The target is a UspA domain-containing protein from Halobacteria.

Target sequence: MYQIVVPVDDDVDRAVAQARYVTELPGDPNEVSVIVAHAYRDTNRTTENPDEESQAVIEAINCLRDAGMAVEQRELYVPVAESILDLTADVDADAIVMSGRKRSPTGKALFGSVTQSVVLDATVPVTVVSVE

Starting antibody Fv, with VH and VL each numbered sequentially: VH: QVQLVQSGAEVKKPGSSVKVSCKASGYTFTDYYINWVRQAPGQGLEYLGIIDPLDGATNYNEKFKGRVTITADKSTSTAYMELSSLRSEDTAVYYCAREGNGDFDDLRPFDVWGQGTMVTVSS VL: DVVMTQSPLSLPVTLGQPASISCRSSQSLQKSEYNIKLYWFQQRPGQSPRRLIYQASNRDSGVPDRFSGSGSGTDFTLKISRVEAEDVGVYYCMQSLELPYTFGQGTKLEIK

Co-folded model of the target and the binder:
Amino acid sequence: MYQIVVPVDDDVDRAVAQARYVTELPGDPNEVSVIVAHAYRDTNRTTENPDEESQAVIEAINCLRDAGMAVEQRELYVPVAESILDLTADVDADAIVMSGRKRSPTGKALFGSVTQSVVLDATVPVTVVSVE
Amino acid sequence: QVQLVQSGAEVKKPGSSVKVSCKASGYTFTDYYINWVRQAPGQGLEYLGIIDPLDGATNYNEKFKGRVTITADKSTSTAYMELSSLRSEDTAVYYCAREGNGDFDDLRPFDVWGQGTMVTVSS
Amino acid sequence: DVVMTQSPLSLPVTLGQPASISCRSSQSLQKSEYNIKLYWFQQRPGQSPRRLIYQASNRDSGVPDRFSGSGSGTDFTLKISRVEAEDVGVYYCMQSLELPYTFGQGTKLEIK
Repeated sequence: MYQIVVPVDDDVDRAVAQARYVTELPGDPNEVSVIVAHAYRDTNRTTENPDEESQAVIEAINCLRDAGMAVEQRELYVPVAESILDLTADVDADAIVMSGRKRSPTGKALFGSVTQSVVLDATVPVTVVSVE
Repeated sequence: QVQLVQSGAEVKKPGSSVKVSCKASGYTFTDYYINWVRQAPGQGLEYLGIIDPLDGATNYNEKFKGRVTITADKSTSTAYMELSSLRSEDTAVYYCAREGNGDFDDLRPFDVWGQGTMVTVSS
Repeated sequence: DVVMTQSPLSLPVTLGQPASISCRSSQSLQKSEYNIKLYWFQQRPGQSPRRLIYQASNRDSGVPDRFSGSGSGTDFTLKISRVEAEDVGVYYCMQSLELPYTFGQGTKLEIK
């Protein structure tokens, strides 16, 4: 079983792009297990019903399950990069799939400090998916 | 507590320059863009430009290109806006405001504003 | 540049009555199904602007539920169900679809 950690934020377009990348990987979908991991920036947004409040998580999970993959959800803690790395180690994941922004307002950086930290410190392959 | 604190009011003569500071606290300075906006007395809001404090990259409103320079100092968590060749029409309150610049950040602009800096241009 | 047009520019309202402010953009602000690049700000007299509504319809934390935003594409509305004295100020819509970010002209809300 190939285990992938997919950390998502609240941006639906980014989360769907990450999920679609995973569904397009070659191989048998029933040999892939995915953990969709989410960090809420404002803890008040998660108090009532975290599954209903994160449309990004819902859409990513739907995308992965529609493709026949086993999916579970985990919550990340702050600092987010450390939490991603801890989760990856805890589940003995084979890979991490992050997202980057397609274009910044200044036209330079492709991804922020969380993705940079994960790339630098991960002990498994990290894929960064660009989003238009 | 997330906060943007701007430098004090300034009175300038036409043809001179002004440099307004915007000191950030309570968050990681390089995780957010800093935008600059001005408001002439009794008028609406007008956008000047943006900086990414991580690498210093900028984008300016074409209307002000050539007169506005935006910089950032990571060591002091402070952004600066300099406006040159001042005219009386540049009399305004100048605001800084932040915008998330990365993954897992709030990408929705202008969640926190500075208190504003009045710049008066008169002879 | 994306042109933002607000109406009305002046809005005198009786205390406790509803208020409605319209904002129209020169091009669609709908980046995707869930991502609308339209924001509403309130500026009370003598204060900095404060964000009220993000992505057309979502209230920021601490914003009273009498404020609501709606709309899509090029046409947007900010509503106040029951105007209170503290609501006096100028309201701006803003687009963040492309740089330079642009604002509507502002709507001055006053209690008559």

All structures and binding outcomes described here are computed predictions, not measurements.

## Trial 1: VL Ser32

VL p.Ser32Tyr replaces a small CDR-L1 residue that hydrogen-bonds to Asp13 in a target helix. Put simply, the mutation is predicted to make the binder stick far less tightly. No reliable binding pose emerges, perhaps because a bulky ring cannot place its hydroxyl where serine does. The starting sequence remains the working design.

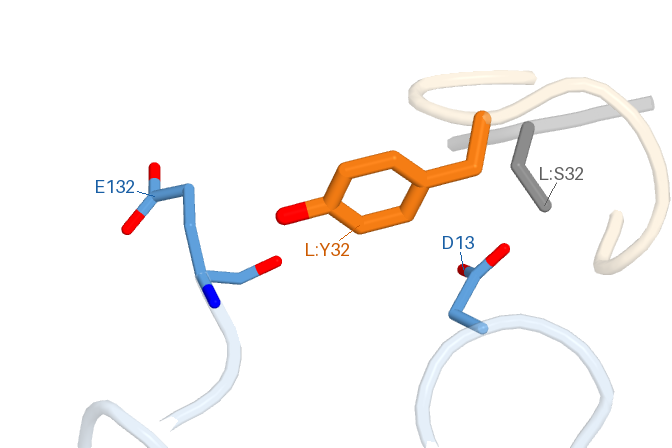
VL p.Ser32Tyr, with the old side chain in gray, the new one in orange, and target Asp13 and Glu132 in blue. Here and below, any dashes link polar atoms that lie close in one sampled model; some don't hold up in repeat predictions, and the text doesn't count them.

## Trial 2: VH Asp52 and Ala57

VH p.Asp52Ser and p.Ala57Thr alter CDR-H2, where the aspartate grazes target Thr106 and the alanine rests against target Thr106 and Lys108. Computationally, this variant binds comparably to the working design, and it is not kept.

VH Ser52 stays peripheral, while VH Thr57 hydrogen-bonds to target Thr106 and still meets Lys108. The new bond may merely replace one made to water.

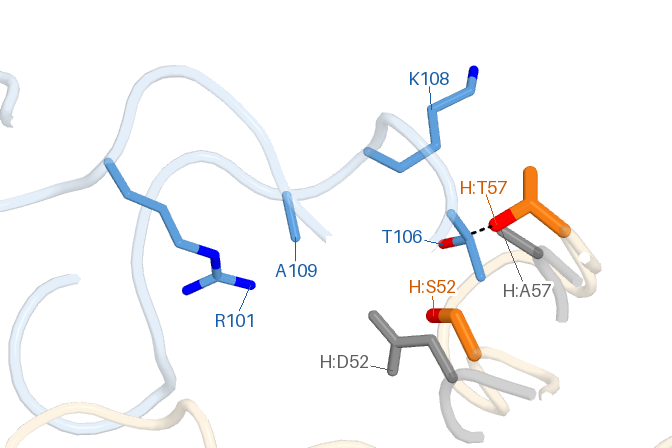
VH p.Asp52Ser and p.Ala57Thr beside target Arg101, Thr106, Lys108 and Ala109.

## Trial 3: VH Asp31 and Ala57

VH p.Asp31Gln changes a CDR-H1 hydrogen-bond partner of target Ser113, and VH p.Ala57Leu enlarges the residue lying against target Thr106 and Lys108. Introduced together, they are a large setback for predicted binding and are discarded. The complex cannot be modelled with confidence. A disrupted hydrogen bond or crowding by leucine could be responsible.

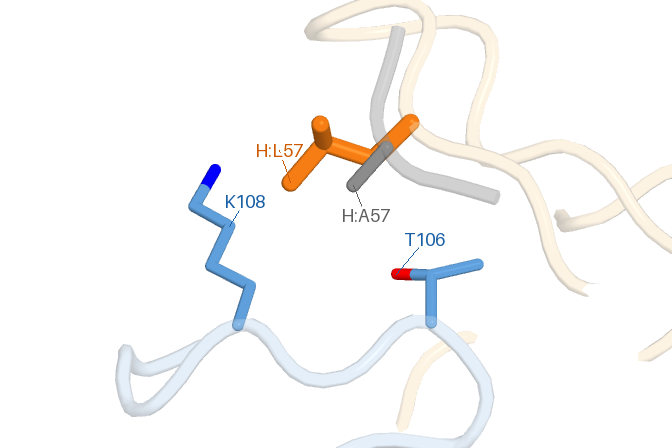
VH p.Ala57Leu beside target Thr106 and Lys108.

## Trial 4: VH Thr58

VH p.Thr58Ser removes a methyl group from a CDR-H2 residue that only brushes target Thr106. If tested, it is expected to come out level with the working design, which stays unchanged. Serine makes the same glancing contact, suggesting that the methyl contributes little. Elsewhere, VL Asn35 gains a hydrogen bond to target Asp13, while VH Asp105 loses its salt bridge to target Arg41.

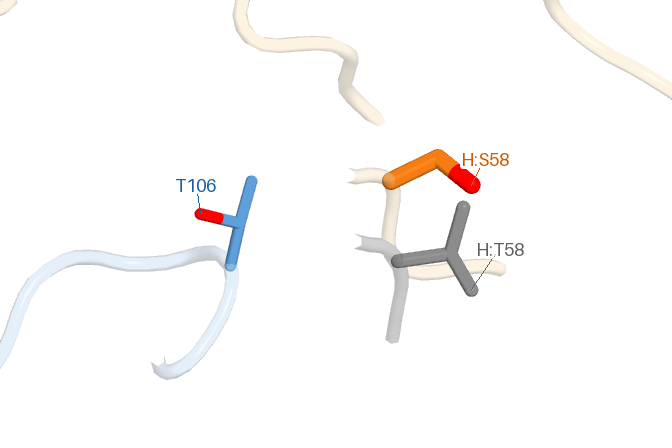
VH p.Thr58Ser beside target Thr106.

## Trial 5: VH Asp103

VH p.Asp103Leu replaces a CDR-H3 aspartate that lies against target Gly112 and hydrogen-bonds to the side chain and backbone of target Thr115. For this variant, predicted binding deteriorates, and the aspartate stays. The new pose is uncertain. Leucine is similar in size, but its side chain accepts no hydrogen bonds, which this site probably requires.

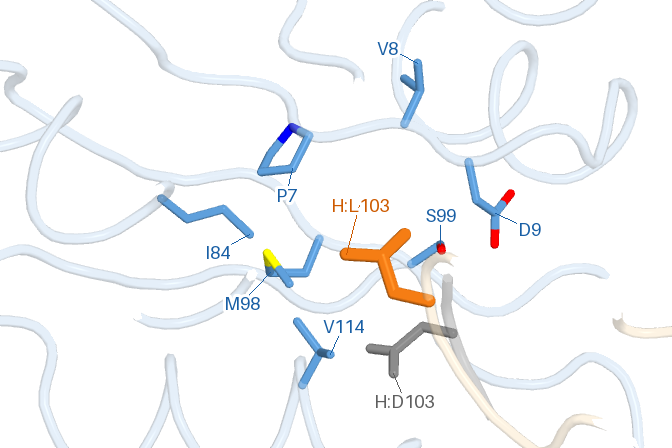
VH p.Asp103Leu with target residues including Pro7, Asp9, Ile84, Met98 and Val114.

## Trial 6: VH Asn101

VH p.Asn101Asp adds a negative charge to a CDR-H3 residue whose backbone hydrogen-bonds to target Arg101. Put simply, the mutation is predicted to make the binder stick more tightly, and it enters the working design.

The aspartate keeps that backbone bond, forms a salt bridge with target Arg41, touches target Gly112, and hydrogen-bonds to the backbone and side chain of target Ser113. A carboxylate likely suits these donors better than an amide does, with almost no change in shape.

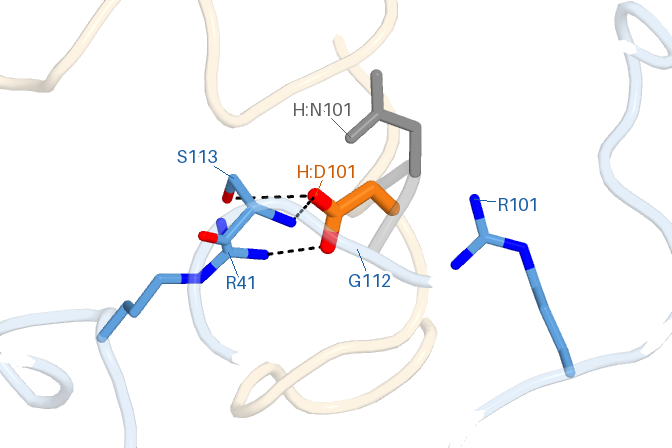
VH p.Asn101Asp among target Arg41, Arg101, Gly112 and Ser113.

## Trial 7: VH Gly102 and Asp103

VH p.Gly102Glu and p.Asp103Tyr enlarge adjacent CDR-H3 residues. The glycine backbone hydrogen-bonds to target Arg14. The aspartate, although near the like-charged target Asp9, now pairs with Arg14 and hydrogen-bonds to target Val114 and Thr115.

Computationally, the variant binds far less favorably than the working design and is dropped. No dependable pose is found. Either larger side chain could disrupt this close polar network.

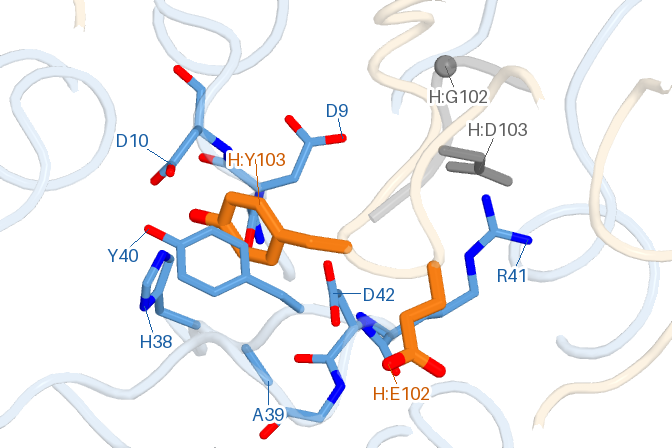
VH p.Gly102Glu and p.Asp103Tyr with target Val8 to Asp10 and His38 to Thr43.

## Trial 8: VH Leu54 and Leu107

VH p.Leu54Phe changes a CDR-H2 residue that skims target Gln116, while VH p.Leu107Gly removes a CDR-H3 side chain resting on target Asp11. Introduced into this binder, the pair is neutral for predicted binding and is not adopted. Phenylalanine still only skims Gln116, and glycine makes no lasting contact. Both leucines may be dispensable, although opposing effects could also cancel.

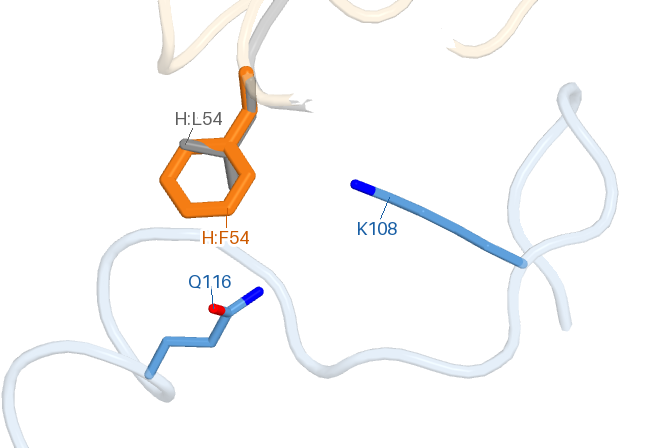
VH p.Leu54Phe beside target Lys108 and Gln116.

## Trial 9: VH Thr30

VH p.Thr30Ile puts a hydrophobic side chain at a CDR-H1 position with no persistent target contact. If tested, it is expected to come out far behind the working design, so threonine stays. The binder can no longer be placed confidently on the target, a result the contacts do not explain.

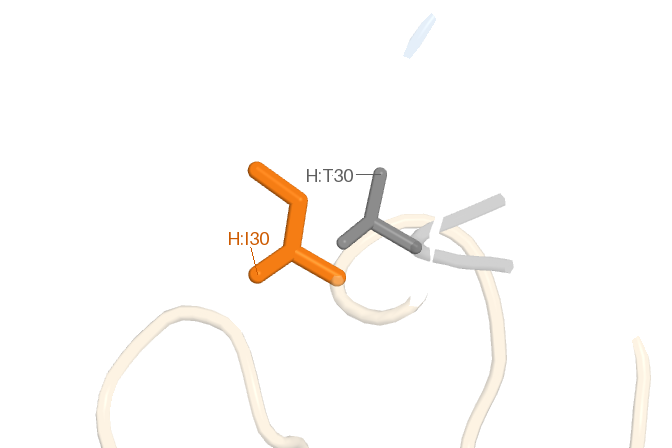
VH p.Thr30Ile, with no target residue close enough to be drawn.

## Trial 10: VH Asp106 and Arg108, VL Leu99

VH p.Asp106Pro and p.Arg108Ala in CDR-H3 accompany VL p.Leu99Val in CDR-L3. The aspartate grazes target Arg45, the arginine has no regular target partner, and the leucine leans on target Pro105. For this variant, predicted binding improves, and all three mutations are carried forward.

VH Pro106 settles against target Tyr40, VH Ala108 makes no stable contact, and VL Val99 only brushes target Pro105. Proline may help by stiffening the loop and meeting an aromatic ring, but its contribution is not isolated.

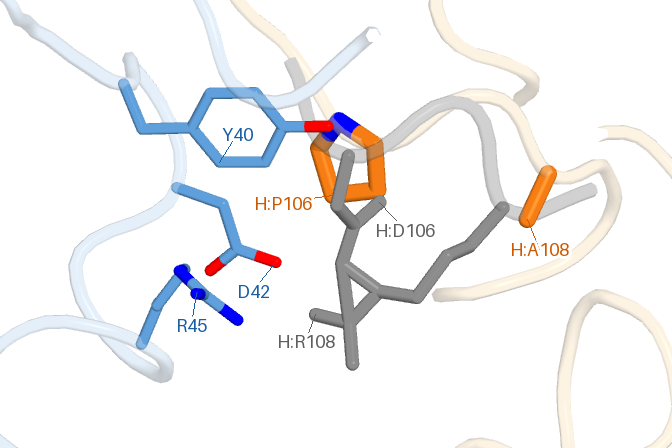
VH p.Asp106Pro and p.Arg108Ala near target Tyr40, Asp42 and Arg45.

## Trial 11: VH Asp105 and Leu107

VH p.Asp105Asn neutralizes a CDR-H3 residue salt-bridged to target Arg41, and VH p.Leu107Gly removes a side chain that by now has no consistent target contact. Put simply, the pair is predicted to tighten binding, and both mutations join the working design.

VH Asn105 lightly touches target Ser113 and Val114, and VH Gly107 remains unengaged. VH Leu54 gains contact with target Ser113, while VH Asp31 loses a salt bridge to target Arg41. These contacts do not readily explain the gain, which might reflect a more relaxed loop conformation.

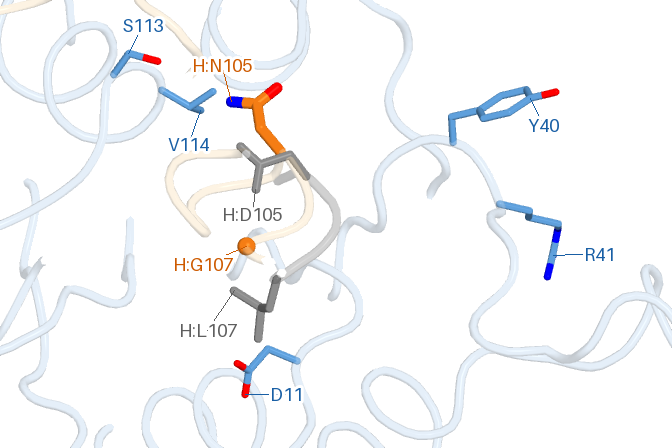
VH p.Asp105Asn and p.Leu107Gly with target Asp11, Tyr40, Arg41, Ser113 and Val114.

## Trial 12: VH Tyr33 and Phe104

VH p.Tyr33Leu and p.Phe104Val remove aromatic rings. The CDR-H1 tyrosine rests on target Pro105. The CDR-H3 phenylalanine occupies a largely hydrophobic site formed by target Pro7, Val8, Asp9, Ala39, Val80, Ile84 and Val114, and its backbone hydrogen-bonds to Asp9. Computationally, the variant binds much less favorably than the working design and is rejected.

VH Leu33 still meets target Pro105, but VH Val104 reaches only target Pro7, Val80 and Val114 and loses the backbone bond. An underfilled pocket is a plausible cause, though losing the tyrosine may also matter.

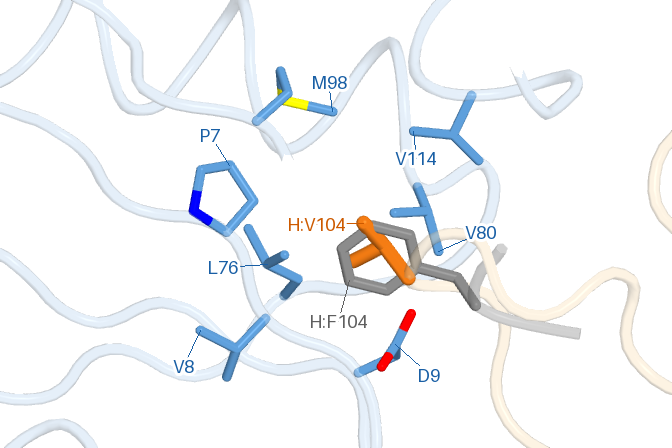
VH p.Phe104Val with target residues including Pro7, Val8, Asp9, Val80 and Val114.

## Trial 13: VH Ala57 and Asp101

VH p.Ala57Lys changes the alanine lying against target Thr106 and Lys108, while VH p.Asp101Pro replaces the aspartate hydrogen-bonded to target Ser113. Introduced together, they are a severe setback for modelled binding and are not retained. No trustworthy pose results. Lysine may repel target Lys108, and proline, which lacks the carboxylate, may also distort CDR-H3.

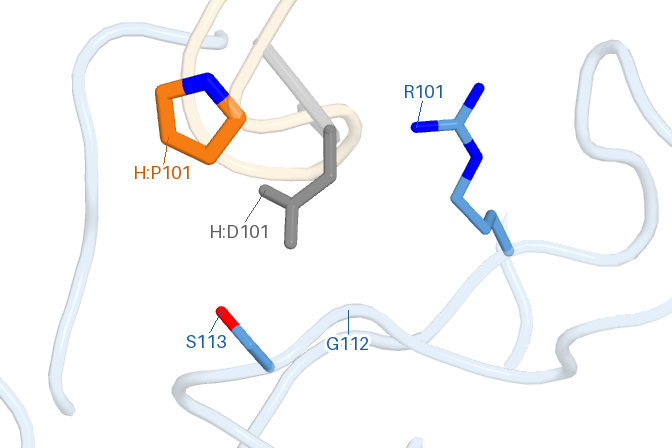
VH p.Asp101Pro beside target Arg101, Gly112 and Ser113.

## Trial 14: VH Thr30 and Leu54, VL Ser96

VH p.Thr30Ile and p.Leu54Phe are combined with VL p.Ser96Asp in CDR-L3. The threonine now grazes target Ser113, the leucine sits against that same residue, and the VL serine has no sustained target contact. If tested, the variant is expected to fall behind the working design, which is retained.

VH Ile30 stays marginal, VH Phe54 adds contact with target Gln116, and VL Asp96 forms a salt bridge with target Arg103. That arginine also engages VH Glu99 and VL Tyr101 but lies near the positive VL Lys37. Repulsion may offset the new bonds, or the isoleucine, unfavorable alone in trial 9, may again carry a cost.

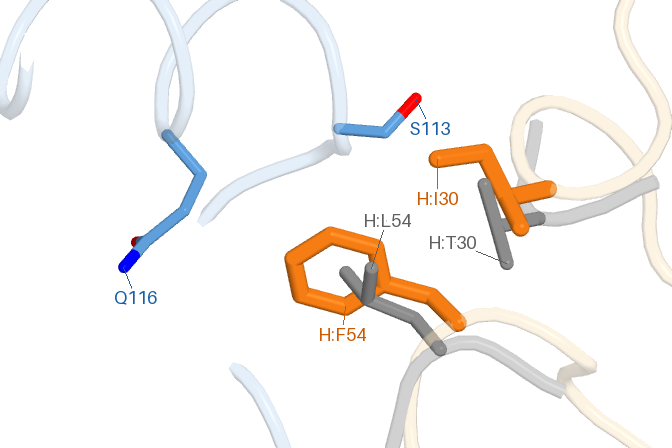
VH p.Thr30Ile and p.Leu54Phe near target Ser113 and Gln116.

## What the predictions favor

The best design comes from trial 11 and is predicted to bind far better than the start, with a confidently modelled interface. It carries VH p.Asn101Asp, p.Asp105Asn, p.Asp106Pro, p.Leu107Gly and p.Arg108Ala, plus VL p.Leu99Val.

Final sequence: VH: QVQLVQSGAEVKKPGSSVKVSCKASGYTFTDYYINWVRQAPGQGLEYLGIIDPLDGATNYNEKFKGRVTITADKSTSTAYMELSSLRSEDTAVYYCAREGDGDFNPGAPFDVWGQGTMVTVSS VL: DVVMTQSPLSLPVTLGQPASISCRSSQSLQKSEYNIKLYWFQQRPGQSPRRLIYQASNRDSGVPDRFSGSGSGTDFTLKISRVEAEDVGVYYCMQSLEVPYTFGQGTKLEIK

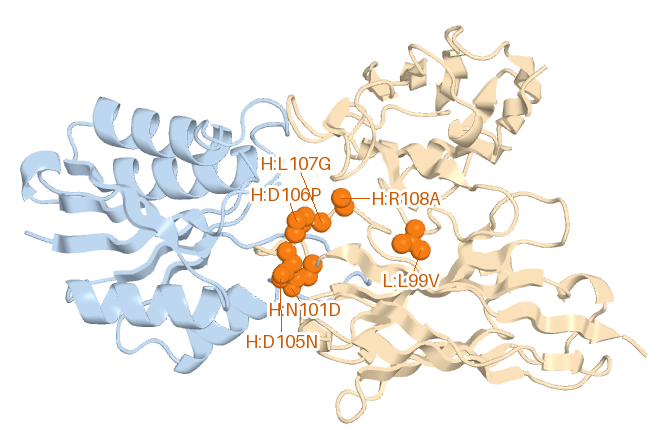
The final complex, with the target in pale blue, the binder in pale orange, and side chains that differ from the start as orange spheres.

The predictions favor an interface centered on CDR-H3. They prefer carboxylates at VH 101 and 103 for the hydrogen-bond donors of target Gly112 to Thr115, glycine at VH 102 beside target Arg14, and a large aromatic at VH 104 for the hydrophobic pocket. Uncharged residues are favored at VH 105 to 108, although the evidence comes from combined mutations.

Around this core, the models support a small hydrogen-bond donor at VL 32 for target Asp13, alanine or threonine at VH 57, and nonpolar surfaces from VH Tyr33, VH Ile50 and VL Val99 against target Pro105. They argue against tyrosine at VL 32, isoleucine at VH 30 and hydrophobic replacement of VH Asp103. With less certainty, they also disfavor long side chains at VH 57, proline at VH 101 and a smaller residue at VH 104.